Interviewer: A cysteine, flanked closely by others, stands out at this site on a DUF1858 domain-containing protein from Euryarchaeota archaeon RBG_16_68_12.

The target's sequence: MRPARPAKRSARITGKEAVHDLAERDPGLRLALLSYGICGCCVGDAPLADAAAQRGVDLKSLLKELNALV

The starting 80-residue minibinder: DPVRDLLRYMLRRWRRASRRERRRLRRRARRLRREYARKLRALEAKPEKSEREREDIEWLKLAIQVHTLFLAETEREEAQ

Modelled complex:
């Protein structure tokens, strides 16, 4: 069906992921999220889509940027 | 070096932005620095901290430092 996922990478980021999980997955993701004010201690354990809305960040653009990093 | 990486990232975004968006990004950086500083003070005041909380402290310190450098560099570039 689908190939097994490579270790430690690269599931597409959809916006449904918890912010904390994304930040722990990849230091580059944590840095990019921090540049937008998105961190678990600031926005809670919200899904990324909700955190982006709280910060007034366009989710589609954010997802494009984050998926380019992974 | 996460300080340099994050600063480069934020400056690249700012340099590519329109004049109006540049002002918005600087206002956001000031607000975020204040918010990060509040969270940092709250975590530091706890007498005992989890491993997650200790990591949060280090990332908040980094975020405050980088947002401060971003504001200084973008102010310098606008004065030129």
């Amino acid at each position: 069906m689908r190939p097994a996922r490579p270790a430690k990478r690269s599931a597409r980021i959809t916006g449904k992921e918890a912010v904390h999980d994304l930040a722990e997955r990849d230091p580059g993701l944590r840095l990019a999220l921090l540049s937008y004010g998105i961190c678990g201690c600031c926005v809670g354990d919200a899904p990324l889509a909700d955190a982006a809305a709280q910060r007034g960040v366009d989710l589609k653009s954010l997802l494009k940027e984050l998926n380019a990093l992974v | 070096d996460p300080v340099r990486d994050l600063l480069r990232y934020m400056l690249r975004r700012w340099r590519r932005a329109s004049r109006r968006e540049r002002r918005r990004l600087r206002r956001r950086a000031r607000r975020l620095r204040r918010e990060y500083a509040r969270k940092l003070r709250a975590l530091e005041a706890k007498p005992e901290k989890s491993e997650r909380e200790r990591e949060d402290i280090e990332w908040l310190k980094l975020a405050i430092q980088v947002h401060t450098l971003f504001l200084a560099e973008t102010e310098r570039e606008e004065a030129q």

How does the binder meet that cysteine, Cys41?

Designer: Through Asp56 and Leu60 on its third helix, while its first two helices cover the target from Leu31 to Gly37. Every structure and binding outcome here is computed, not measured. Each mutant of the binder is compared with the parent, the best design so far.

Interviewer: What happens with tryptophan in place of Glu35 and glycine in place of Trp59?

Designer: Predicted affinity is far lower, and no reliable pose emerges. Glu35 forms a salt bridge with the target's Arg55, and Trp59 covers its Arg30, Leu31 and Leu34. Either loss could matter, and the parent stays.

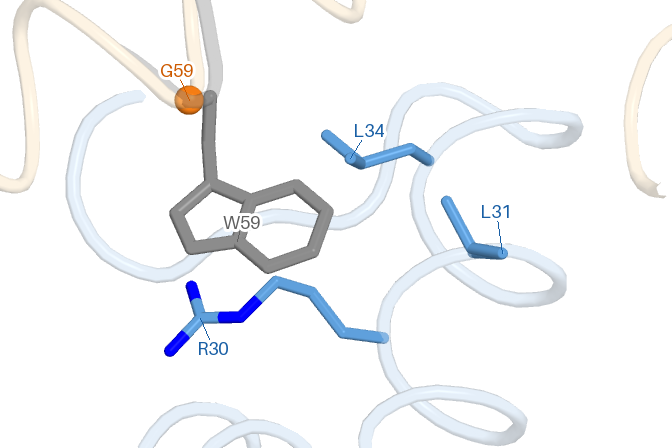
Glycine in place of Trp59, overlaid on the parent's pose, with the old side chain gray, the new residue orange and target Arg30, Leu31 and Leu34 blue. Each close-up shows one of several predicted models, with close polar atoms joined by dashes; the description keeps to bonds found in a majority of the models.

Interviewer: Phenylalanine in place of Tyr9, and asparagine in place of Leu32?

Designer: The pair is predicted to stabilize the complex and becomes the parent. Phe9 gives up a hydrogen bond to the target's Glu65 but rests against it, Ala32 and Ser35. On the second helix, Asn32 still touches target Gly37, and its amide adds a hydrogen bond to Arg55, a plausible source of gain.

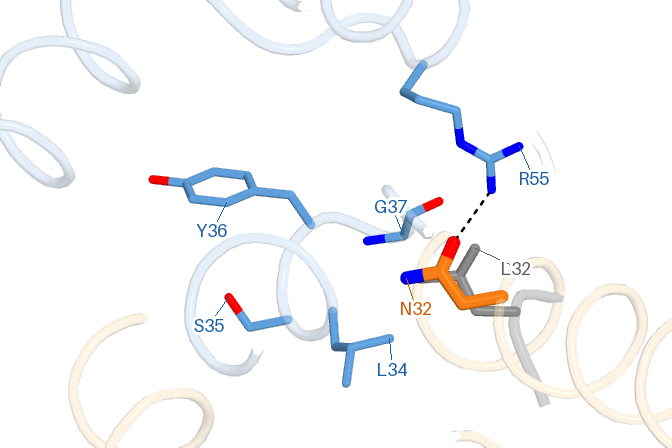
Asparagine in place of Leu32, near target Gly37 and Arg55.

Interviewer: Tyrosine in place of both Phe9 and Leu60?

Designer: Predicted affinity is much lower. Tyr9 regains the hydrogen bond to target Glu65 but leaves Ala32 and Ser35. Tyr60 reaches target Cys39 as well as Cys41, while the binder's Lys39 loses Cys41, perhaps crowded out by the ring.

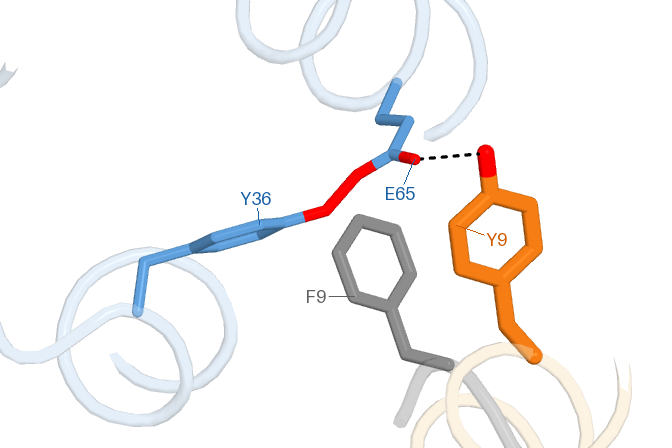
Tyrosine in place of Phe9, with the parent overlaid on the new pose, near target Tyr36 and Glu65.

Interviewer: Lysine in place of Arg12, phenylalanine in place of Trp59, and alanine in place of Arg52 and Leu62?

Designer: These are predicted to destabilize the complex severely. Ala52 cannot replace arginine's hydrogen bond to target His20 or its salt bridge with Glu24. Phe59 keeps target Arg30 but loses Leu31, and faint contacts at binder positions 12 and 62 vanish.

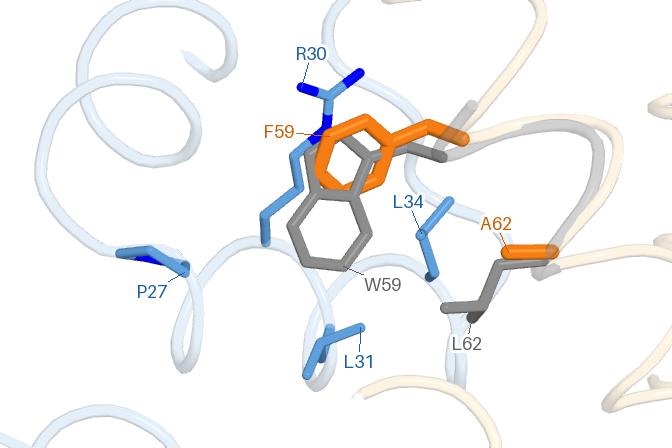
Phenylalanine in place of Trp59 and alanine in place of Leu62, near target Arg30, Leu31 and Leu34.

Interviewer: Lysine in place of Arg31, arginine in place of Tyr36, glutamine in place of Arg52 and isoleucine in place of Leu62?

Designer: Predicted affinity is far lower, with no trustworthy pose. The binder's Tyr36 lies against target Leu34 and Gly37 and hydrogen-bonds to the backbone of Leu34 and Ile38, a fit that flexible arginine may not reproduce. Arg52's charge goes too, so the blame is unclear.

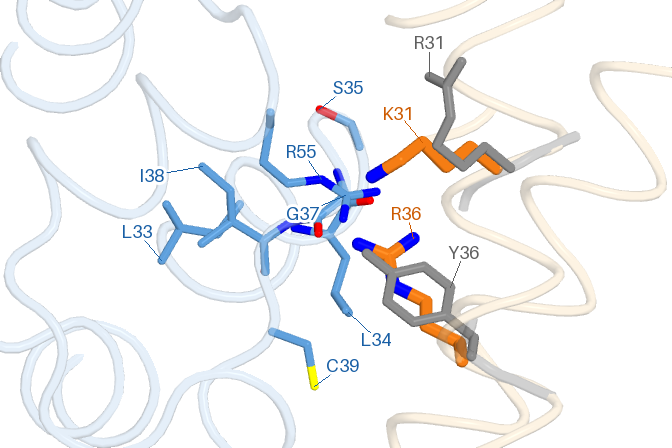
Arginine in place of Tyr36 and lysine in place of Arg31, overlaid on the parent's pose, near target Leu34, Gly37, Ile38 and Arg55.

Interviewer: Glutamate in place of Asn32, and glycine in place of Tyr36?

Designer: The model predicts strong destabilization and cannot place the binder with confidence. Glutamate might pair with target Arg55, but glycine removes the ring and hydroxyl that engage the target's backbone, and it tends to weaken helices.

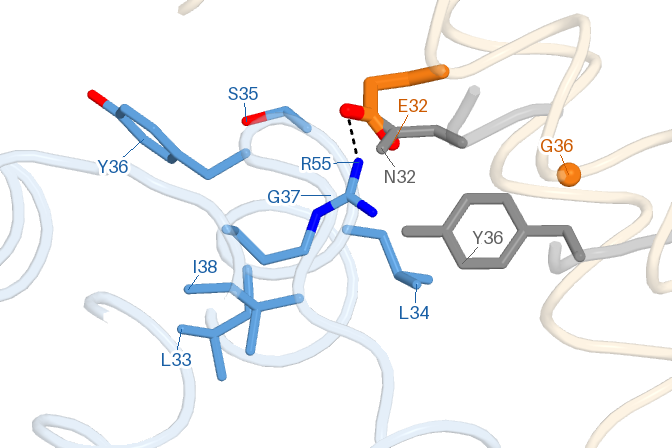
Glutamate in place of Asn32 and glycine in place of Tyr36, near target Leu34, Gly37 and Arg55.

Interviewer: Glutamate in place of Asp5 and Ala42, arginine in place of Phe9, and leucine in place of Asn32?

Designer: Predicted affinity is lower. Arg9 trades the target's Ala32, Ser35 and Glu65 for Leu69, and Leu32 touches target Tyr36 and Gly37 but cannot hydrogen-bond to Arg55. Neither glutamate finds a lasting partner.

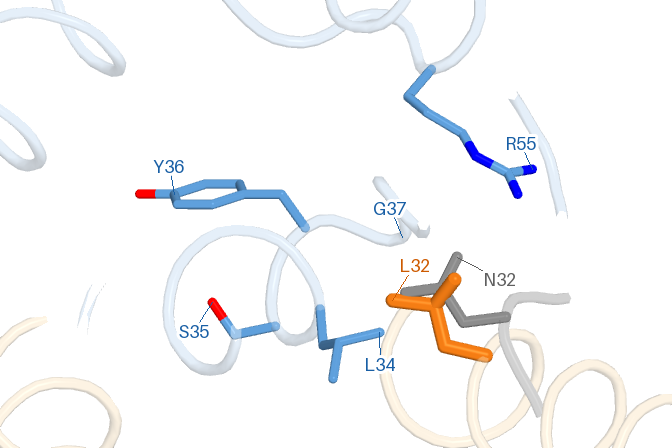
Leucine in place of Asn32, near target Tyr36, Gly37 and Arg55.

Interviewer: Isoleucine in place of Asp5, and aspartate in place of Arg28?

Designer: Predicted affinity is higher, so this mutant is the new parent. Asp5 only grazes the target's Leu31, whereas Ile5 settles against it, joined by the binder's Pro2 and Phe9, though Phe9 leaves target Ser35 and Glu65. Burying that leucine among nonpolar side chains probably helps. Asp28 sheds arginine's marginal contacts.

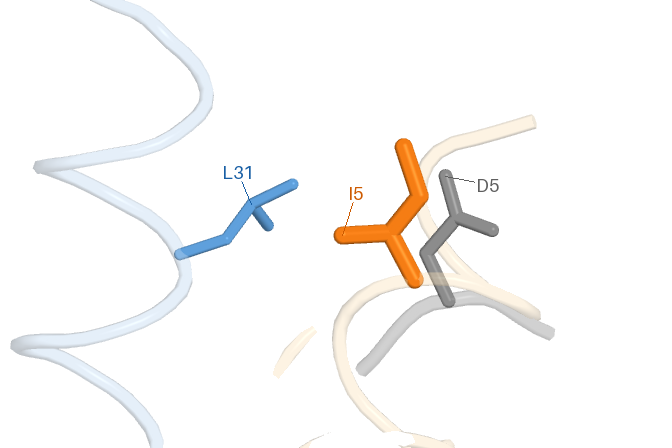
Isoleucine in place of Asp5, beside target Leu31.

Interviewer: Glutamate in place of Pro2, methionine in place of Leu7, asparagine in place of Trp59 and alanine in place of Val66?

Designer: Together they are predicted to stabilize the complex, and they carry forward. Glu2 keeps contact with target Leu31 and adds a salt bridge to Arg30. Asn59 gives up Leu31 but hydrogen-bonds to the same arginine, which seems to welcome oxygen partners. Met7 and Ala66 make no steady contact.

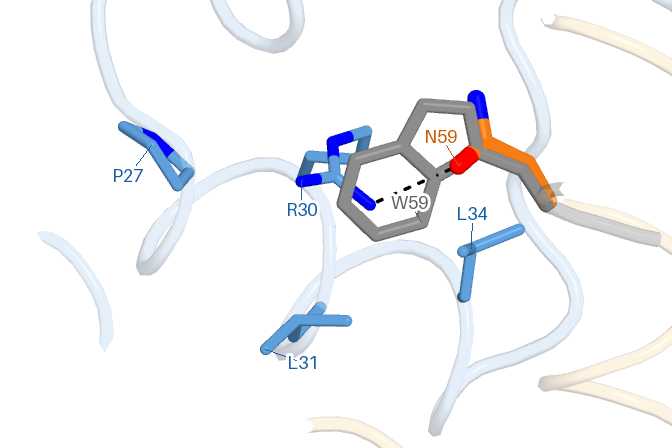
Asparagine in place of Trp59, near target Arg30, Leu31 and Leu34.

Interviewer: Lysine in place of Asn59, and tyrosine in place of Leu62?

Designer: This mutant has lower predicted affinity. Tyr62 hydrogen-bonds to target Arg30 and covers Leu31 and Leu34 better than leucine does. But Lys59 sets a positive charge beside Arg30, and Glu2's salt bridge disappears, which may outweigh those gains.

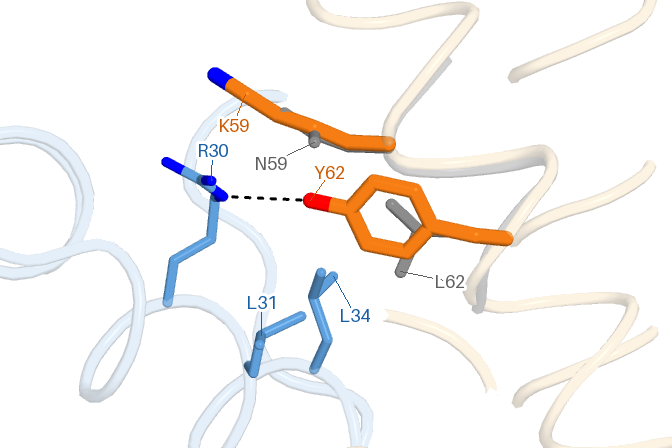
Tyrosine in place of Leu62 and lysine in place of Asn59, near target Arg30, Leu31 and Leu34.

Interviewer: Isoleucine in place of Glu2, and leucine in place of Ile5?

Designer: Predicted affinity is sharply lower. Ile2 touches target Leu31 but cannot pair with Arg30, and Asn59's hydrogen bond goes too. Leu5 hardly reaches Leu31 and Phe9 loses it, suggesting that shape matters as well as hydrophobicity.

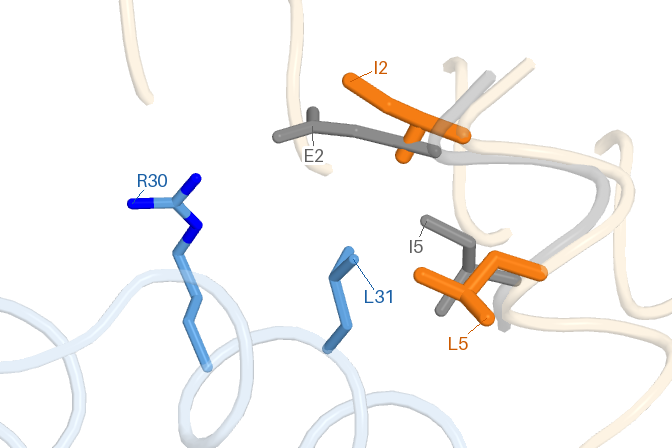
Isoleucine in place of Glu2 and leucine in place of Ile5, near target Arg30 and Leu31.

Interviewer: Tryptophan in place of Phe9, and glutamate in place of Lys39?

Designer: They are predicted to destabilize the complex. Trp9 keeps target Leu69 and gains Glu65 but leaves Leu31 and Ala32, perhaps being too large for that spot. Glu39 retains the target's Cys42 but loses Cys41.

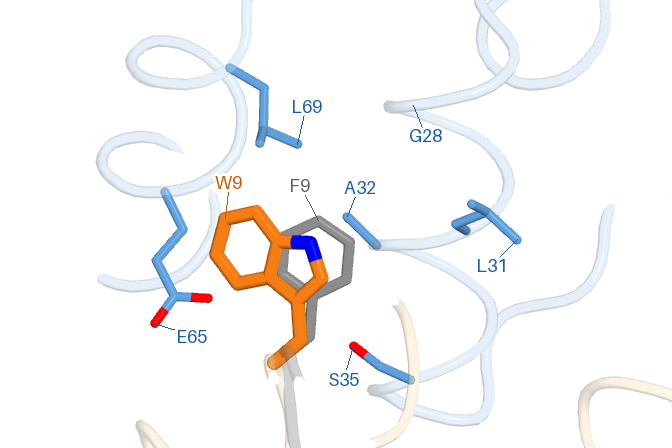
Tryptophan in place of Phe9, near target Leu31, Ala32, Glu65 and Leu69.

Interviewer: Asparagine in place of Leu6, and tryptophan in place of Ala63?

Designer: A large destabilization is predicted, without a dependable pose. Leu6 sits against target Leu31, Leu34 and Ser35, and Ala63 against Leu34. A polar amide may suit that greasy patch poorly, and tryptophan may not fit.

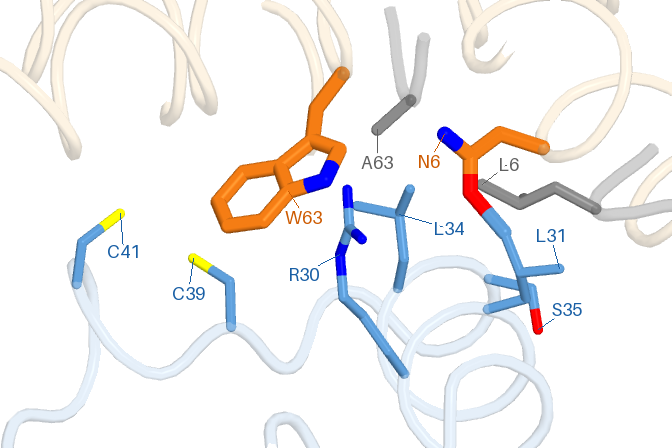
Asparagine in place of Leu6 and tryptophan in place of Ala63, near target Leu31, Leu34 and Ser35.

Interviewer: Serine in place of Ile5, and tyrosine in place of Arg13?

Designer: Predicted affinity is far lower. Arg13 hydrogen-bonds to the target's Ser35 and Tyr36 and forms a salt bridge with Glu65, whereas Tyr13 merely leans on Glu65. Little Ser5 only brushes target Leu31, and Glu2 and Phe9 lose it.

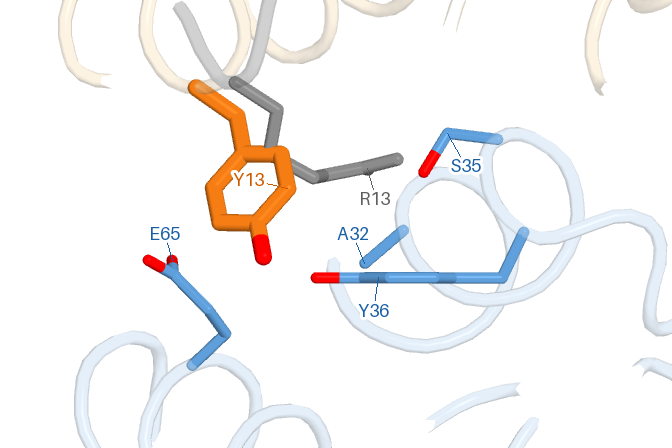
Tyrosine in place of Arg13, near target Ser35, Tyr36 and Glu65.

Interviewer: Leucine in place of Glu2 and Asn32, glutamate in place of Ile5, and isoleucine in place of Leu62?

Designer: The combination is predicted to destabilize the complex greatly. The new leucines forfeit the salt bridge to target Arg30 and the hydrogen bond to Arg55, while Glu5 and Ile62 scarcely touch Leu31. The chemistry looks reversed, with nonpolar groups by the arginines and a charge by the leucine.

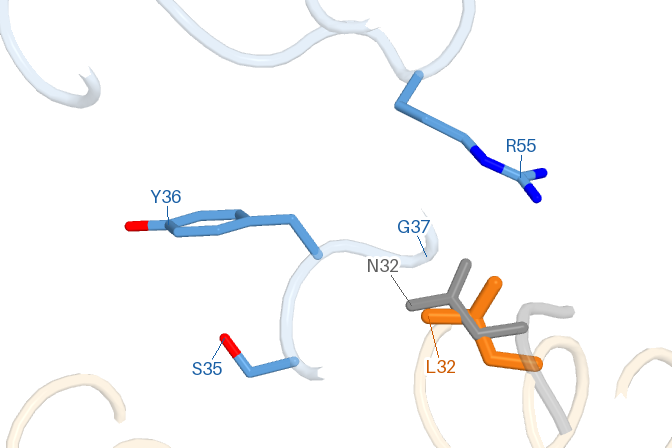
Leucine in place of Asn32, near target Gly37 and Arg55.

Interviewer: Isoleucine in place of both Arg13 and Tyr36?

Designer: Predicted affinity is much lower, and the pose is uncertain. Isoleucine's side chain can supply neither Arg13's charge and hydrogen bonds nor the binder tyrosine's bonds to the backbone of target Leu34, Gly37 and Ile38.

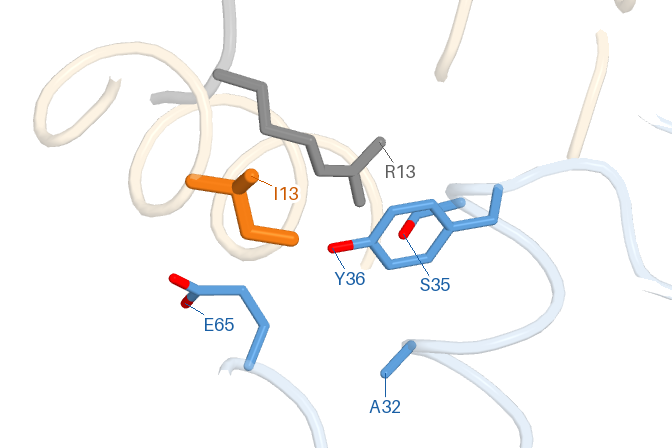
Isoleucine in place of Arg13, near target Ser35, Tyr36 and Glu65.

Interviewer: Which design comes out best?

Designer: The parent carrying Glu2, Ile5, Met7, Phe9, Asp28, Asn32, Asn59 and Ala66. Its predicted affinity is far higher than the starting design's, and its modelled interface is confident.

Its sequence: DEVRILMRFMLRRWRRASRRERRRLRRDARRNRREYARKLRALEAKPEKSEREREDIENLKLAIQAHTLFLAETEREEAQ

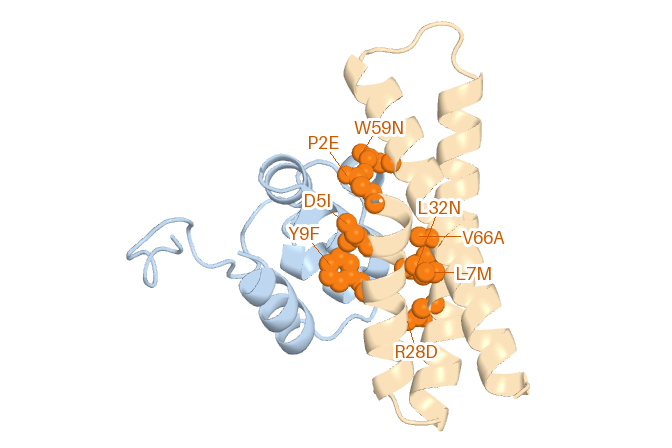
The final complex, with the target pale blue, the binder pale orange and side chains that differ from the start as orange spheres.

Interviewer: So what does this target want from a binder?

Designer: Mutations come in groups, so single roles are inferred. The predictions favor well-fitted nonpolar side chains over the target's Leu31 and Leu34, from Ile5, Leu6, Phe9 and a small Ala63. They favor oxygen partners for its arginines: Glu2 and Asn59 for Arg30, Asn32 and Glu35 for Arg55. The binder's Arg13 and Arg52 meet target Glu65 and Glu24, its Tyr36 holds the backbone around Gly37, and its Lys39, Asp56 and Leu60 surround Cys41.

The predictions disfavor extra positive charge beside target Arg30, polar residues at binder positions 5 and 6, added bulk at 9, 60 or 63, and giving up the binder's Arg13, Tyr36 or Arg52.